# Shaping a nanobody against a STAS/SEC14 domain

The target is a STAS/SEC14 domain-containing protein from Desulfobulbales, possibly just one domain of it. The binding site spans a β-strand and the helices and loops beside it, mixing acidic and hydrophobic side chains.

Target sequence: MDVRFDIDKEHKIITGVVSGALHRDVLLNMLAQLRIISSNNTGYNLLFDLRQTSLKSSQMHMYQVIDVLSSIVDLKEQLGDKIAHVAPDSEDRVEHALKIGALANIRGLNYEVFTDRDLAWKWLRE

Starting nanobody: QVQLQESGGGLVQAGGSLRLSCAASGSHHVLIAMGWYRQAPGKEREFVAAIRLLTNPKYADSVKGRFTISRDNAKNTVYLQMNSLKPEDTAVYYCAVSQGRRDDFDYWGQGTQVTVSS

Predicted complex (target, then binder):
Amino acid sequence: MDVRFDIDKEHKIITGVVSGALHRDVLLNMLAQLRIISSNNTGYNLLFDLRQTSLKSSQMHMYQVIDVLSSIVDLKEQLGDKIAHVAPDSEDRVEHALKIGALANIRGLNYEVFTDRDLAWKWLRE
Amino acid sequence: QVQLQESGGGLVQAGGSLRLSCAASGSHHVLIAMGWYRQAPGKEREFVAAIRLLTNPKYADSVKGRFTISRDNAKNTVYLQMNSLKPEDTAVYYCAVSQGRRDDFDYWGQGTQVTVSS
Repeated sequence: MDVRFDIDKEHKIITGVVSGALHRDVLLNMLAQLRIISSNNTGYNLLFDLRQTSLKSSQMHMYQVIDVLSSIVDLKEQLGDKIAHVAPDSEDRVEHALKIGALANIRGLNYEVFTDRDLAWKWLRE
Repeated sequence: QVQLQESGGGLVQAGGSLRLSCAASGSHHVLIAMGWYRQAPGKEREFVAAIRLLTNPKYADSVKGRFTISRDNAKNTVYLQMNSLKPEDTAVYYCAVSQGRRDDFDYWGQGTQVTVSS
């Protein structure tokens, strides 16, 4: 289970690539790393690449999603304006991602869901 | 890369009906939104209808109650049932699809002509 970050200084984009089974501990570890990386690279847009993840027993409670989103909101002043979420290419995972996006938007995040990483990258550079 | 092919356009008398289809092919990505736009000669392209995952269809005011959008996700196909057609519905109709969350559409078809005669 890995979270890897790549930093593109030319376009000011932080990319988080997640792989394996999603659960709360993976997300908390990702957020801890993001806090450090975004403090060292302020104002960068975010790309979360979740295409290689699985969501078993994945009634991951929306309360846990809300906690994760609140942590991202706490980082808002050191982040750029845009957050892209690239979902695995299945209808169930896309619908799950769209629900996360809606919750993020309610909390004031400019959060968009994509099924194509190149379209997400294009949007983050606009 | 997604390719779109519209069909079902043609000539119809006012009060008649047409059903447009648009099949998406190429990569088998989940299509978040599908929709229809139209452009009459000398006018800007205008929104007609859209349907996206998890939401109800949206329609332009000028077509509400007359047009119905639907999609078949297994076939990556969107349909536009156009009833009670009027001469002002005459336009080239374009299919559009999105692989992003925004209402911006990423791929467009070449268009199909709908002509409604009085």

All structures and outcomes here come from computer predictions, not measurements. Numbering is sequential along each chain and follows no antibody scheme. Each round changes the parent, the best nanobody so far.

## Round 1: H28Y + L53Q

Could these changes boost binding? No, predicted binding falls sharply, and no reliable pose emerges. In the parent, CDR1's His28 only grazes target Asp89, while CDR2's Leu53 rests on target Leu98. Polar glutamine may suit that hydrophobic contact poorly, but its effect is not isolated.

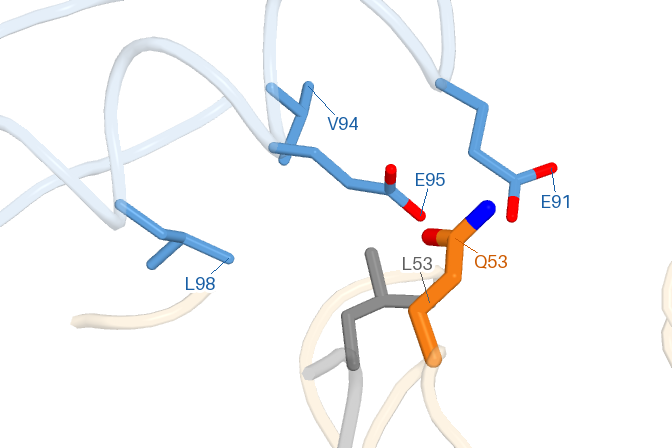
L53Q overlaid on the parent's pose near target Glu91, Val94, Glu95 and Leu98, with the old side chain gray, the new one orange and target residues blue. Here and below, any dashes link polar atoms that lie close in one sampled model; only those that persist from model to model count as bonds in the text.

## Round 2: H29Q + L53V + G100R + R102Y

Does this set improve the fit? No, the modelled fit is far worse, with no dependable placement. The parent's His29 and Leu53 touch target Asp89 and Leu98, and Arg102 hydrogen-bonds through its backbone to target Glu112. CDR3's Gly100 lies beside target Val113 and Phe114, where arginine might not find room.

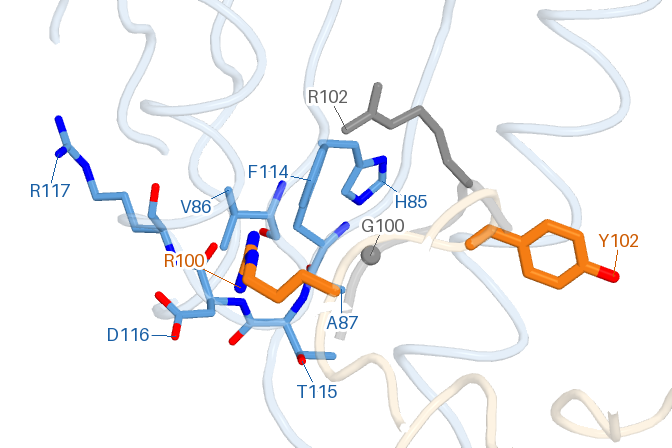
R102Y and G100R overlaid on the parent's pose, with target Phe114, Thr115 and Asp116.

## Round 3: R102K + D106E

Does this variant show enhanced affinity? No, predicted affinity is comparable, and the parent stays. Both CDR3 changes preserve charge. Lys102 keeps the backbone bond to target Glu112 and adds a hydrogen bond to target Asn105, while Glu106 leans on target Leu119 as aspartate did. The added bond brings no evident benefit.

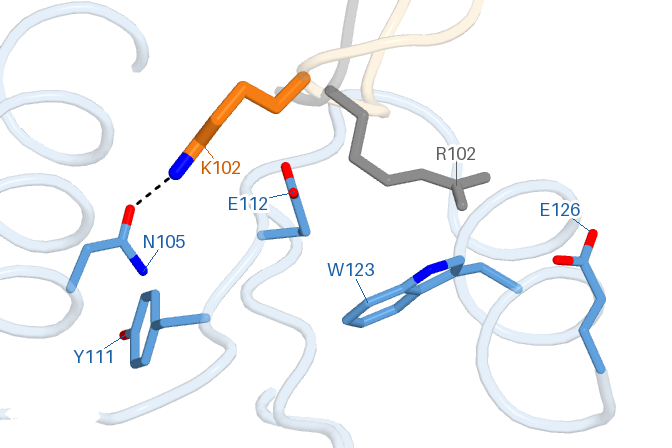
R102K with target Asn105, Glu112, Trp123 and Glu126.

## Round 4: H28R + V30I + Q99Y + R101S

Is the interaction likely to be reinforced? Yes, greatly, by prediction, and this variant becomes the parent.

Arg101 merely lay against target Glu112. Ser101 hydrogen-bonds to it and grips the backbone of target Val113 through both main chain and hydroxyl. Tyr99 retains the backbone pairing with target Thr115, adds another bond there and contacts target Asp116. Ile30 keeps its backbone bonds to target Asp89 and Thr115 but leaves Val94, and Arg28 remains peripheral. Closer pairing of CDR3 with the target strand plausibly explains the gain, though no single change can claim it.

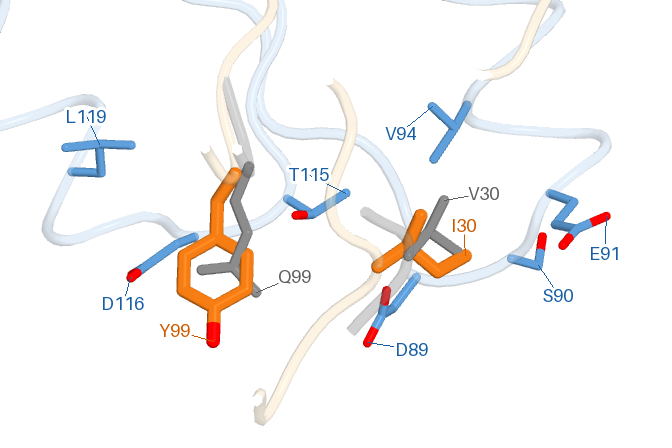
V30I and Q99Y with target Asp89, Glu91, Thr115 and Asp116.

## Round 5: I32L + L53I

What is the verdict on this pair? It is predicted to be strongly detrimental. CDR1's Ile32 nestles among target Val94, Leu98, Val113, Phe114 and Thr115, and leucine loses the Leu98 contact. Binder residue 53 meanwhile switches from target Val94 to Leu98. Both changes only move a branch point, suggesting that shape matters here as well as hydrophobicity.

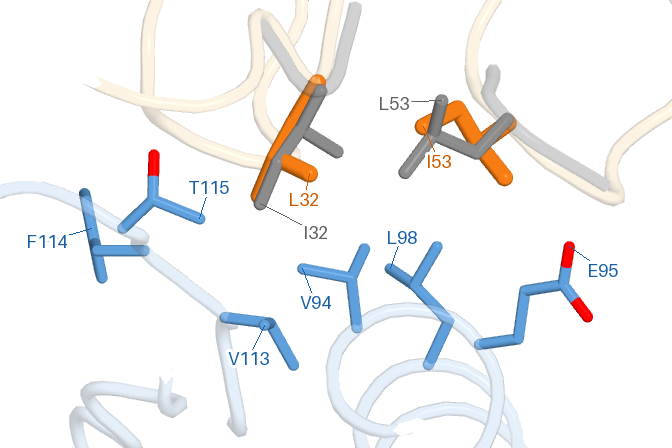
I32L and L53I with target Val94, Leu98, Val113 and Phe114.

## Round 6: L53Q + Y99F + G100L + R102K

How is the favorability of binding affected? It drops steeply in the prediction, which finds no convincing pose. The parent's Arg102 now touches target Trp123 and forms a salt bridge with Glu126, contacts that lysine may not reproduce. The set also removes Tyr99's hydroxyl, enlarges Gly100 and makes residue 53 polar beside target Val94, so the cause is unresolved.

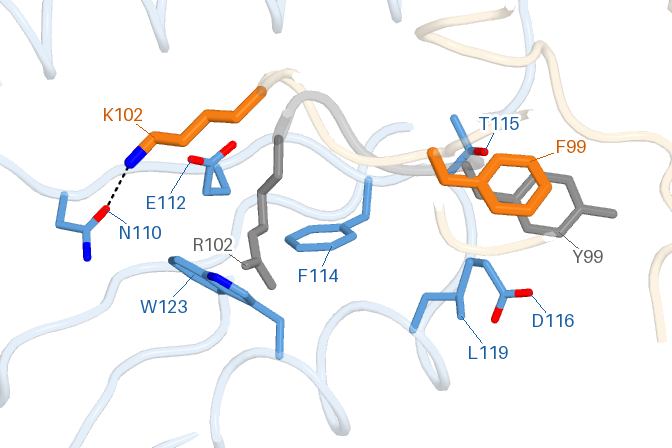
R102K and Y99F with target Glu112, Thr115, Asp116 and Trp123.

## Round 7: I30V + L54G + K58N + Y99Q

Could this combination strengthen binding? No, it is expected to weaken it greatly. Val30 trades target Glu91 for Val94. Gln99 keeps its backbone bonds but shifts from target Asp116 to Leu119. Gly54 gives up leucine's packing against target Glu95, Leu98 and Lys99, and binder residue 58 makes no lasting contact either way. Backbone bonds alone seem insufficient to preserve the fit.

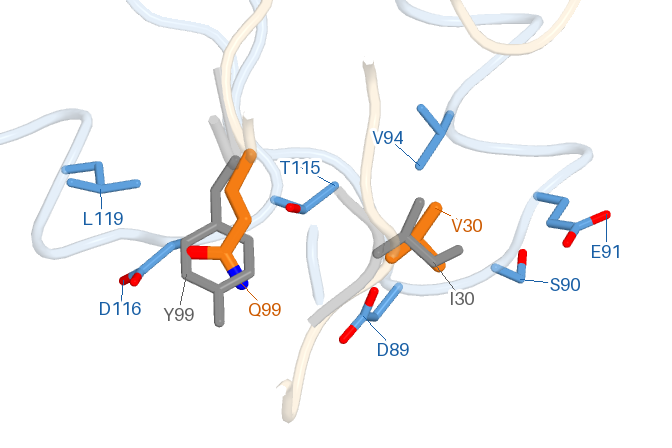
I30V and Y99Q with target Glu91, Val94, Asp116 and Leu119.

## Round 8: L54G + P57T

Does this pair improve complementarity? Yes, predicted binding improves, and both changes carry forward. Gly54 again only brushes target Glu95, and binder residue 57 stays off the interface, but Leu53 gains contacts with target Glu91 and Glu95. A more flexible CDR2 may let it settle against the helix. This also points away from L54G as the sole cause of round 7's loss.

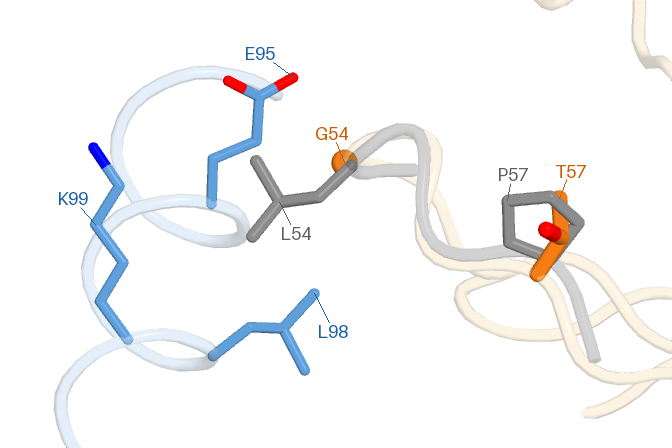
L54G and P57T with target Glu95, Leu98 and Lys99.

## Round 9: S101W + D106E

Is affinity enhanced over the parent? No, predicted affinity is much diminished. Trp101 keeps the backbone pairing with target Val113 and lies against Leu98 and Glu112, but loses serine's side-chain hydrogen bonds. Glu106 still touches target Leu119. Since D106E was tolerated in round 3, the lost hydroxyl or added bulk at 101 is the likelier cause.

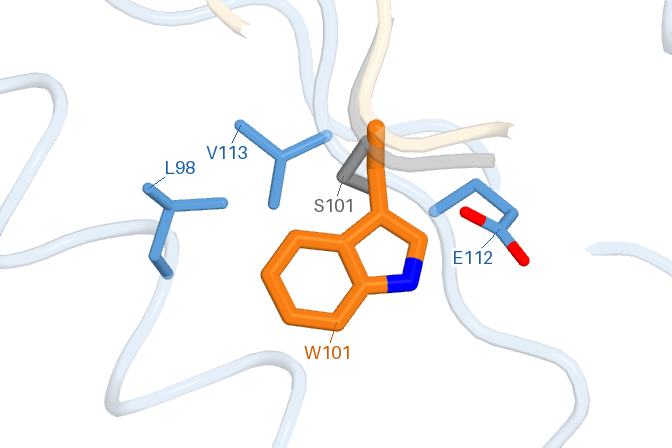
S101W with target Leu98, Glu112 and Val113.

## Round 10: R28G + S98L + Y99L + S101Y

Are these changes likely to reinforce the interaction? No, they probably undermine it badly, leaving no trustworthy pose. The parent's Arg28 and Ser98 hardly meet the target, whereas Tyr99 and Ser101 pair with its Thr115 and Val113. Replacing both may disrupt that pairing.

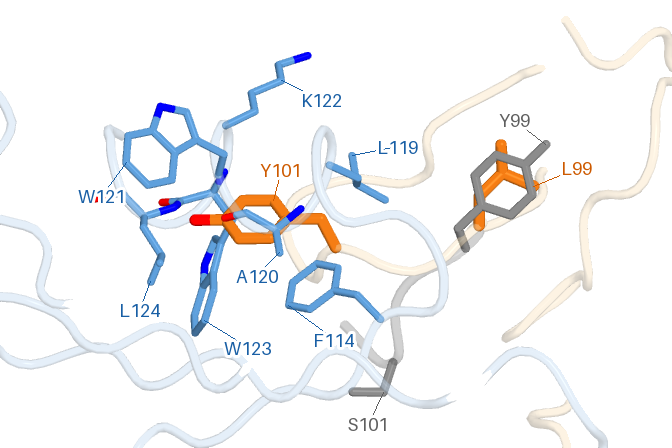
S101Y and Y99L overlaid on the parent's pose, with target Phe114, Leu119 and Trp123.

## Round 11: H29Y + N56G

What is the verdict here? The prediction is neutral, and the parent stays. Tyr29 loses histidine's hydrogen bond to the backbone of target Thr115, but still covers Thr115 and Asp116 and adds Asp89. Extra packing may offset the lost bond. Binder residue 56 has no steady contact before or after.

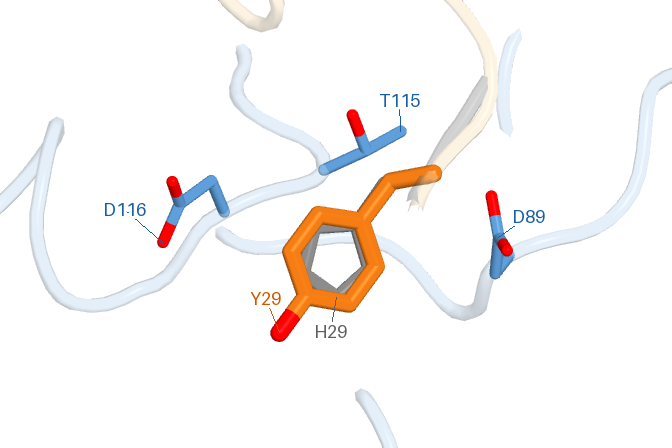
H29Y with target Asp89, Thr115 and Asp116.

## Round 12: H29P + I32S + G100R + S101N

How does binding favorability respond? Its computed value falls far, and the placement is uncertain. Serine offers little to the hydrophobic target patch that Ile32 covers, proline constrains CDR1, and larger residues at 100 and 101 could crowd the target strand. Any of these might contribute.

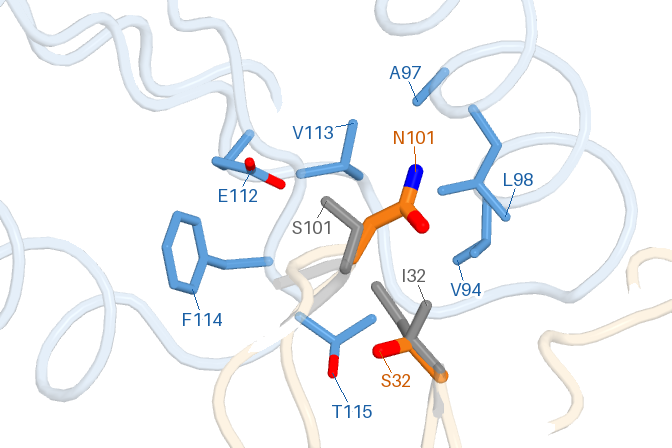
I32S and S101N overlaid on the parent's pose, with target Val94, Leu98, Glu112 and Val113.

## Round 13: I32N + L53E + S98M + Y99F

Could this set boost binding? No, predicted binding is far weaker, with no reliable pose. Asparagine makes binder position 32 polar, and glutamate at 53 would face target Glu91 and Glu95, inviting repulsion. The effects of enlarging Ser98, near target Leu119, and removing Tyr99's hydroxyl cannot be separated from these.

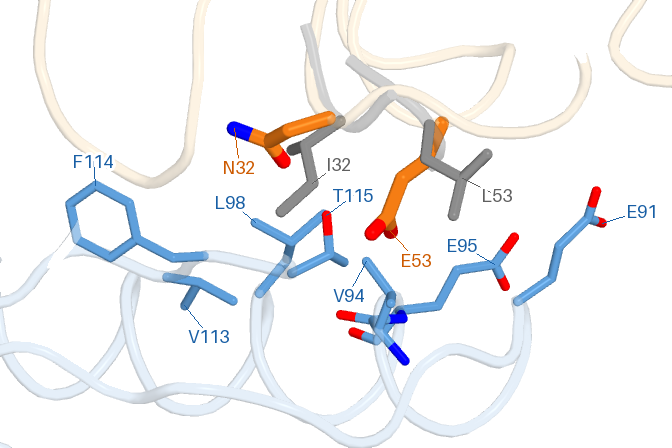
L53E and I32N overlaid on the parent's pose, with target Glu91, Val94, Glu95 and Leu98.

## Round 14: I32E + G100D

Do these changes improve the fit? No, the modelled fit worsens greatly, and no credible pose remains. The parent's Ile32 and Gly100 both lie by target Val113 and Phe114. Burying carboxylates there would probably cost hydration, on a face that is already acidic.

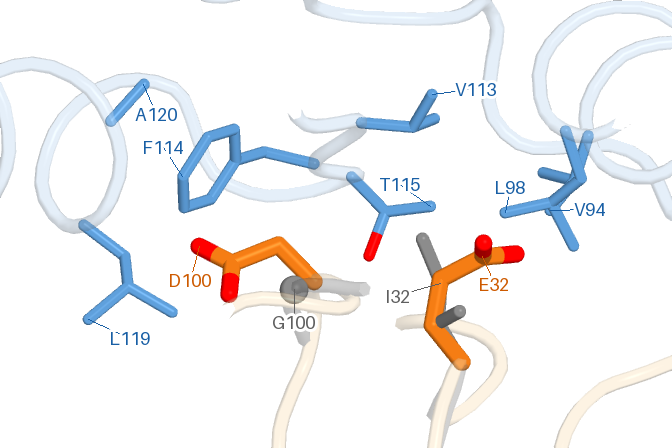
I32E and G100D overlaid on the parent's pose, with target Leu98, Val113, Phe114 and Leu119.

## Round 15: L53F + G100V + S101R + R102W

Does this variant have higher affinity? No, predicted affinity is much lower, and its pose is doubtful. Every change adds bulk. Binder position 101 loses the hydroxyl that bonds to the target strand, and 102 loses the charge that pairs with target Glu126. Crowding and lost polar contacts are both plausible causes.

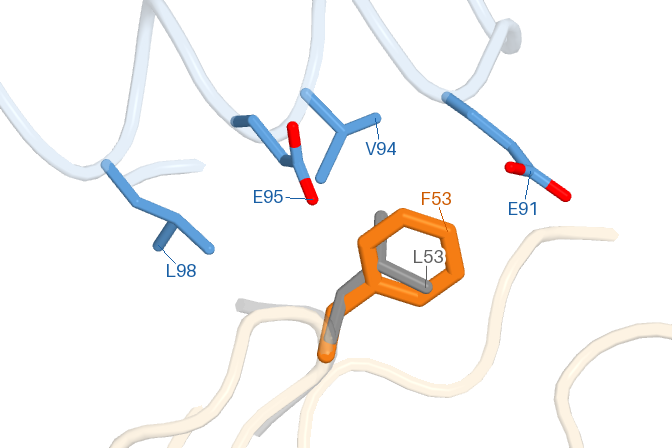
L53F with target Glu91, Val94, Glu95 and Leu98.

## Round 16: H29F + D104R

Is the interaction likely to be strengthened? Yes, it is predicted to be stronger, and this becomes the parent. CDR3's Asp104 sat near the like charge of target Glu126, and Arg104 forms a salt bridge with it instead. Phe29 rests on target Asp89, Thr115 and Asp116, and Arg102 gains contact with target Leu119. Tyr29 made the same contacts in a neutral round, so the charge reversal is the likelier contributor, though it is not tested alone.

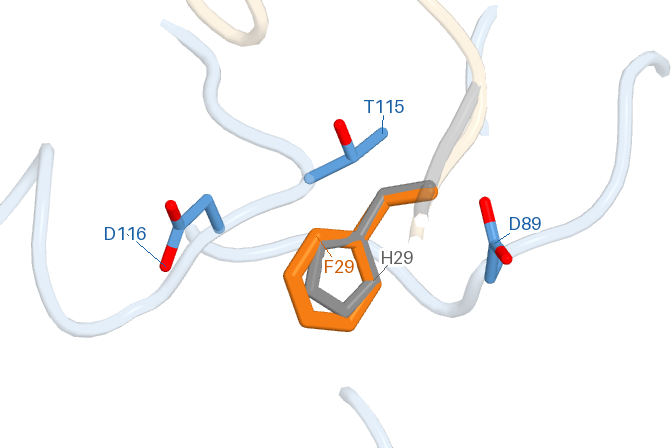
H29F with target Asp89, Thr115 and Asp116.

## Round 17: I30L + G100V + S101A + R102K

What is the verdict on this set? It is computed to be highly detrimental. Ala101 retains only its backbone pairing with target Val113. Lys102 forms a salt bridge with target Glu112 but abandons Phe114, Leu119 and Trp123. Val100 gains packing on target Phe114 and Leu119, and Leu30 trades packing on target Asp89 for Val94. The new contacts apparently fail to repay the losses.

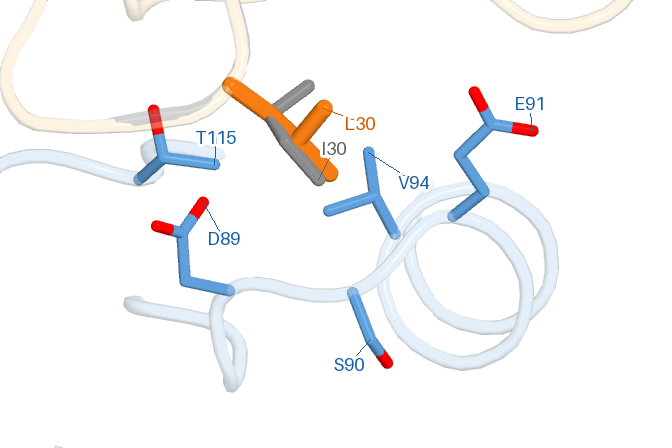
I30L with target Asp89, Ser90, Glu91 and Val94.

## Round 18: F29H + Y99Q

How is the favorability of binding affected? It is predicted to go down sharply. His29 makes hydrogen bonds to target Asp89 and Thr115, while Gln99 again moves from target Asp116 to Leu119. Binder Arg102 and Asp106 lose contact with Leu119, and Leu53 with target Glu91. Both rounds containing Y99Q fare badly, suggesting that tyrosine helps seat CDR3.

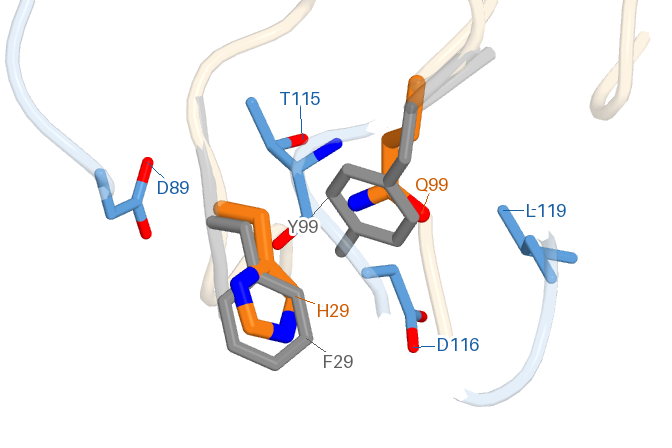
Y99Q and F29H with target Asp89, Thr115, Asp116 and Leu119.

## The resulting design

The best design is the round 16 variant, carrying H28R + H29F + V30I + L54G + P57T + Q99Y + R101S + D104R. Its interface is modelled with confidence, and it is predicted to bind far better than the starting nanobody.

Final sequence: QVQLQESGGGLVQAGGSLRLSCAASGSRFILIAMGWYRQAPGKEREFVAAIRLGTNTKYADSVKGRFTISRDNAKNTVYLQMNSLKPEDTAVYYCAVSYGSRDRFDYWGQGTQVTVSS

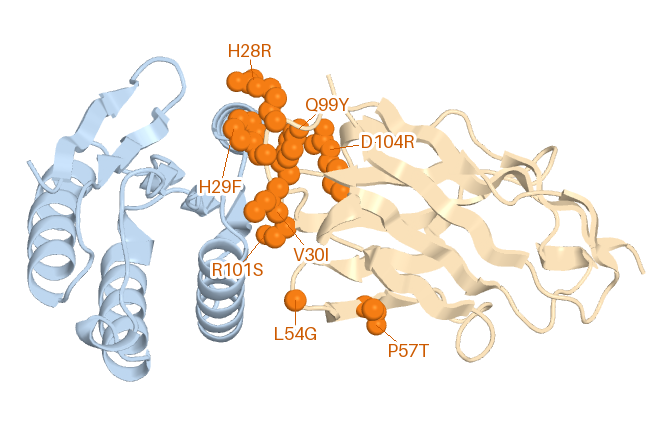
The whole final complex, with the target pale blue, the binder pale orange and side chains that differ from the start as orange spheres.

## What this target wants

The predictions favor a CDR3 that pairs backbones with target Val113 and Thr115. They prefer tyrosine at binder position 99, glycine at 100 and serine at 101, whose small hydroxyl side chain adds hydrogen bonds. Arg102 reaches across target Phe114, Leu119 and Trp123, and a positive charge at 104 complements target Glu126.

In CDR1, they favor an aromatic ring at 29, Ile30 bonding through its backbone to target Asp89 and Thr115, and Ile32 on the hydrophobic patch around target Val94, Leu98 and Val113. In CDR2, they favor Leu53 against the helix, with the side chain at 54 dispensable.

They disfavor polar or differently branched residues at binder positions 32 and 53, bulk at 100 and 101, and negative charge facing the target's glutamates. Because changes always come in groups, these preferences remain inferences about individual positions.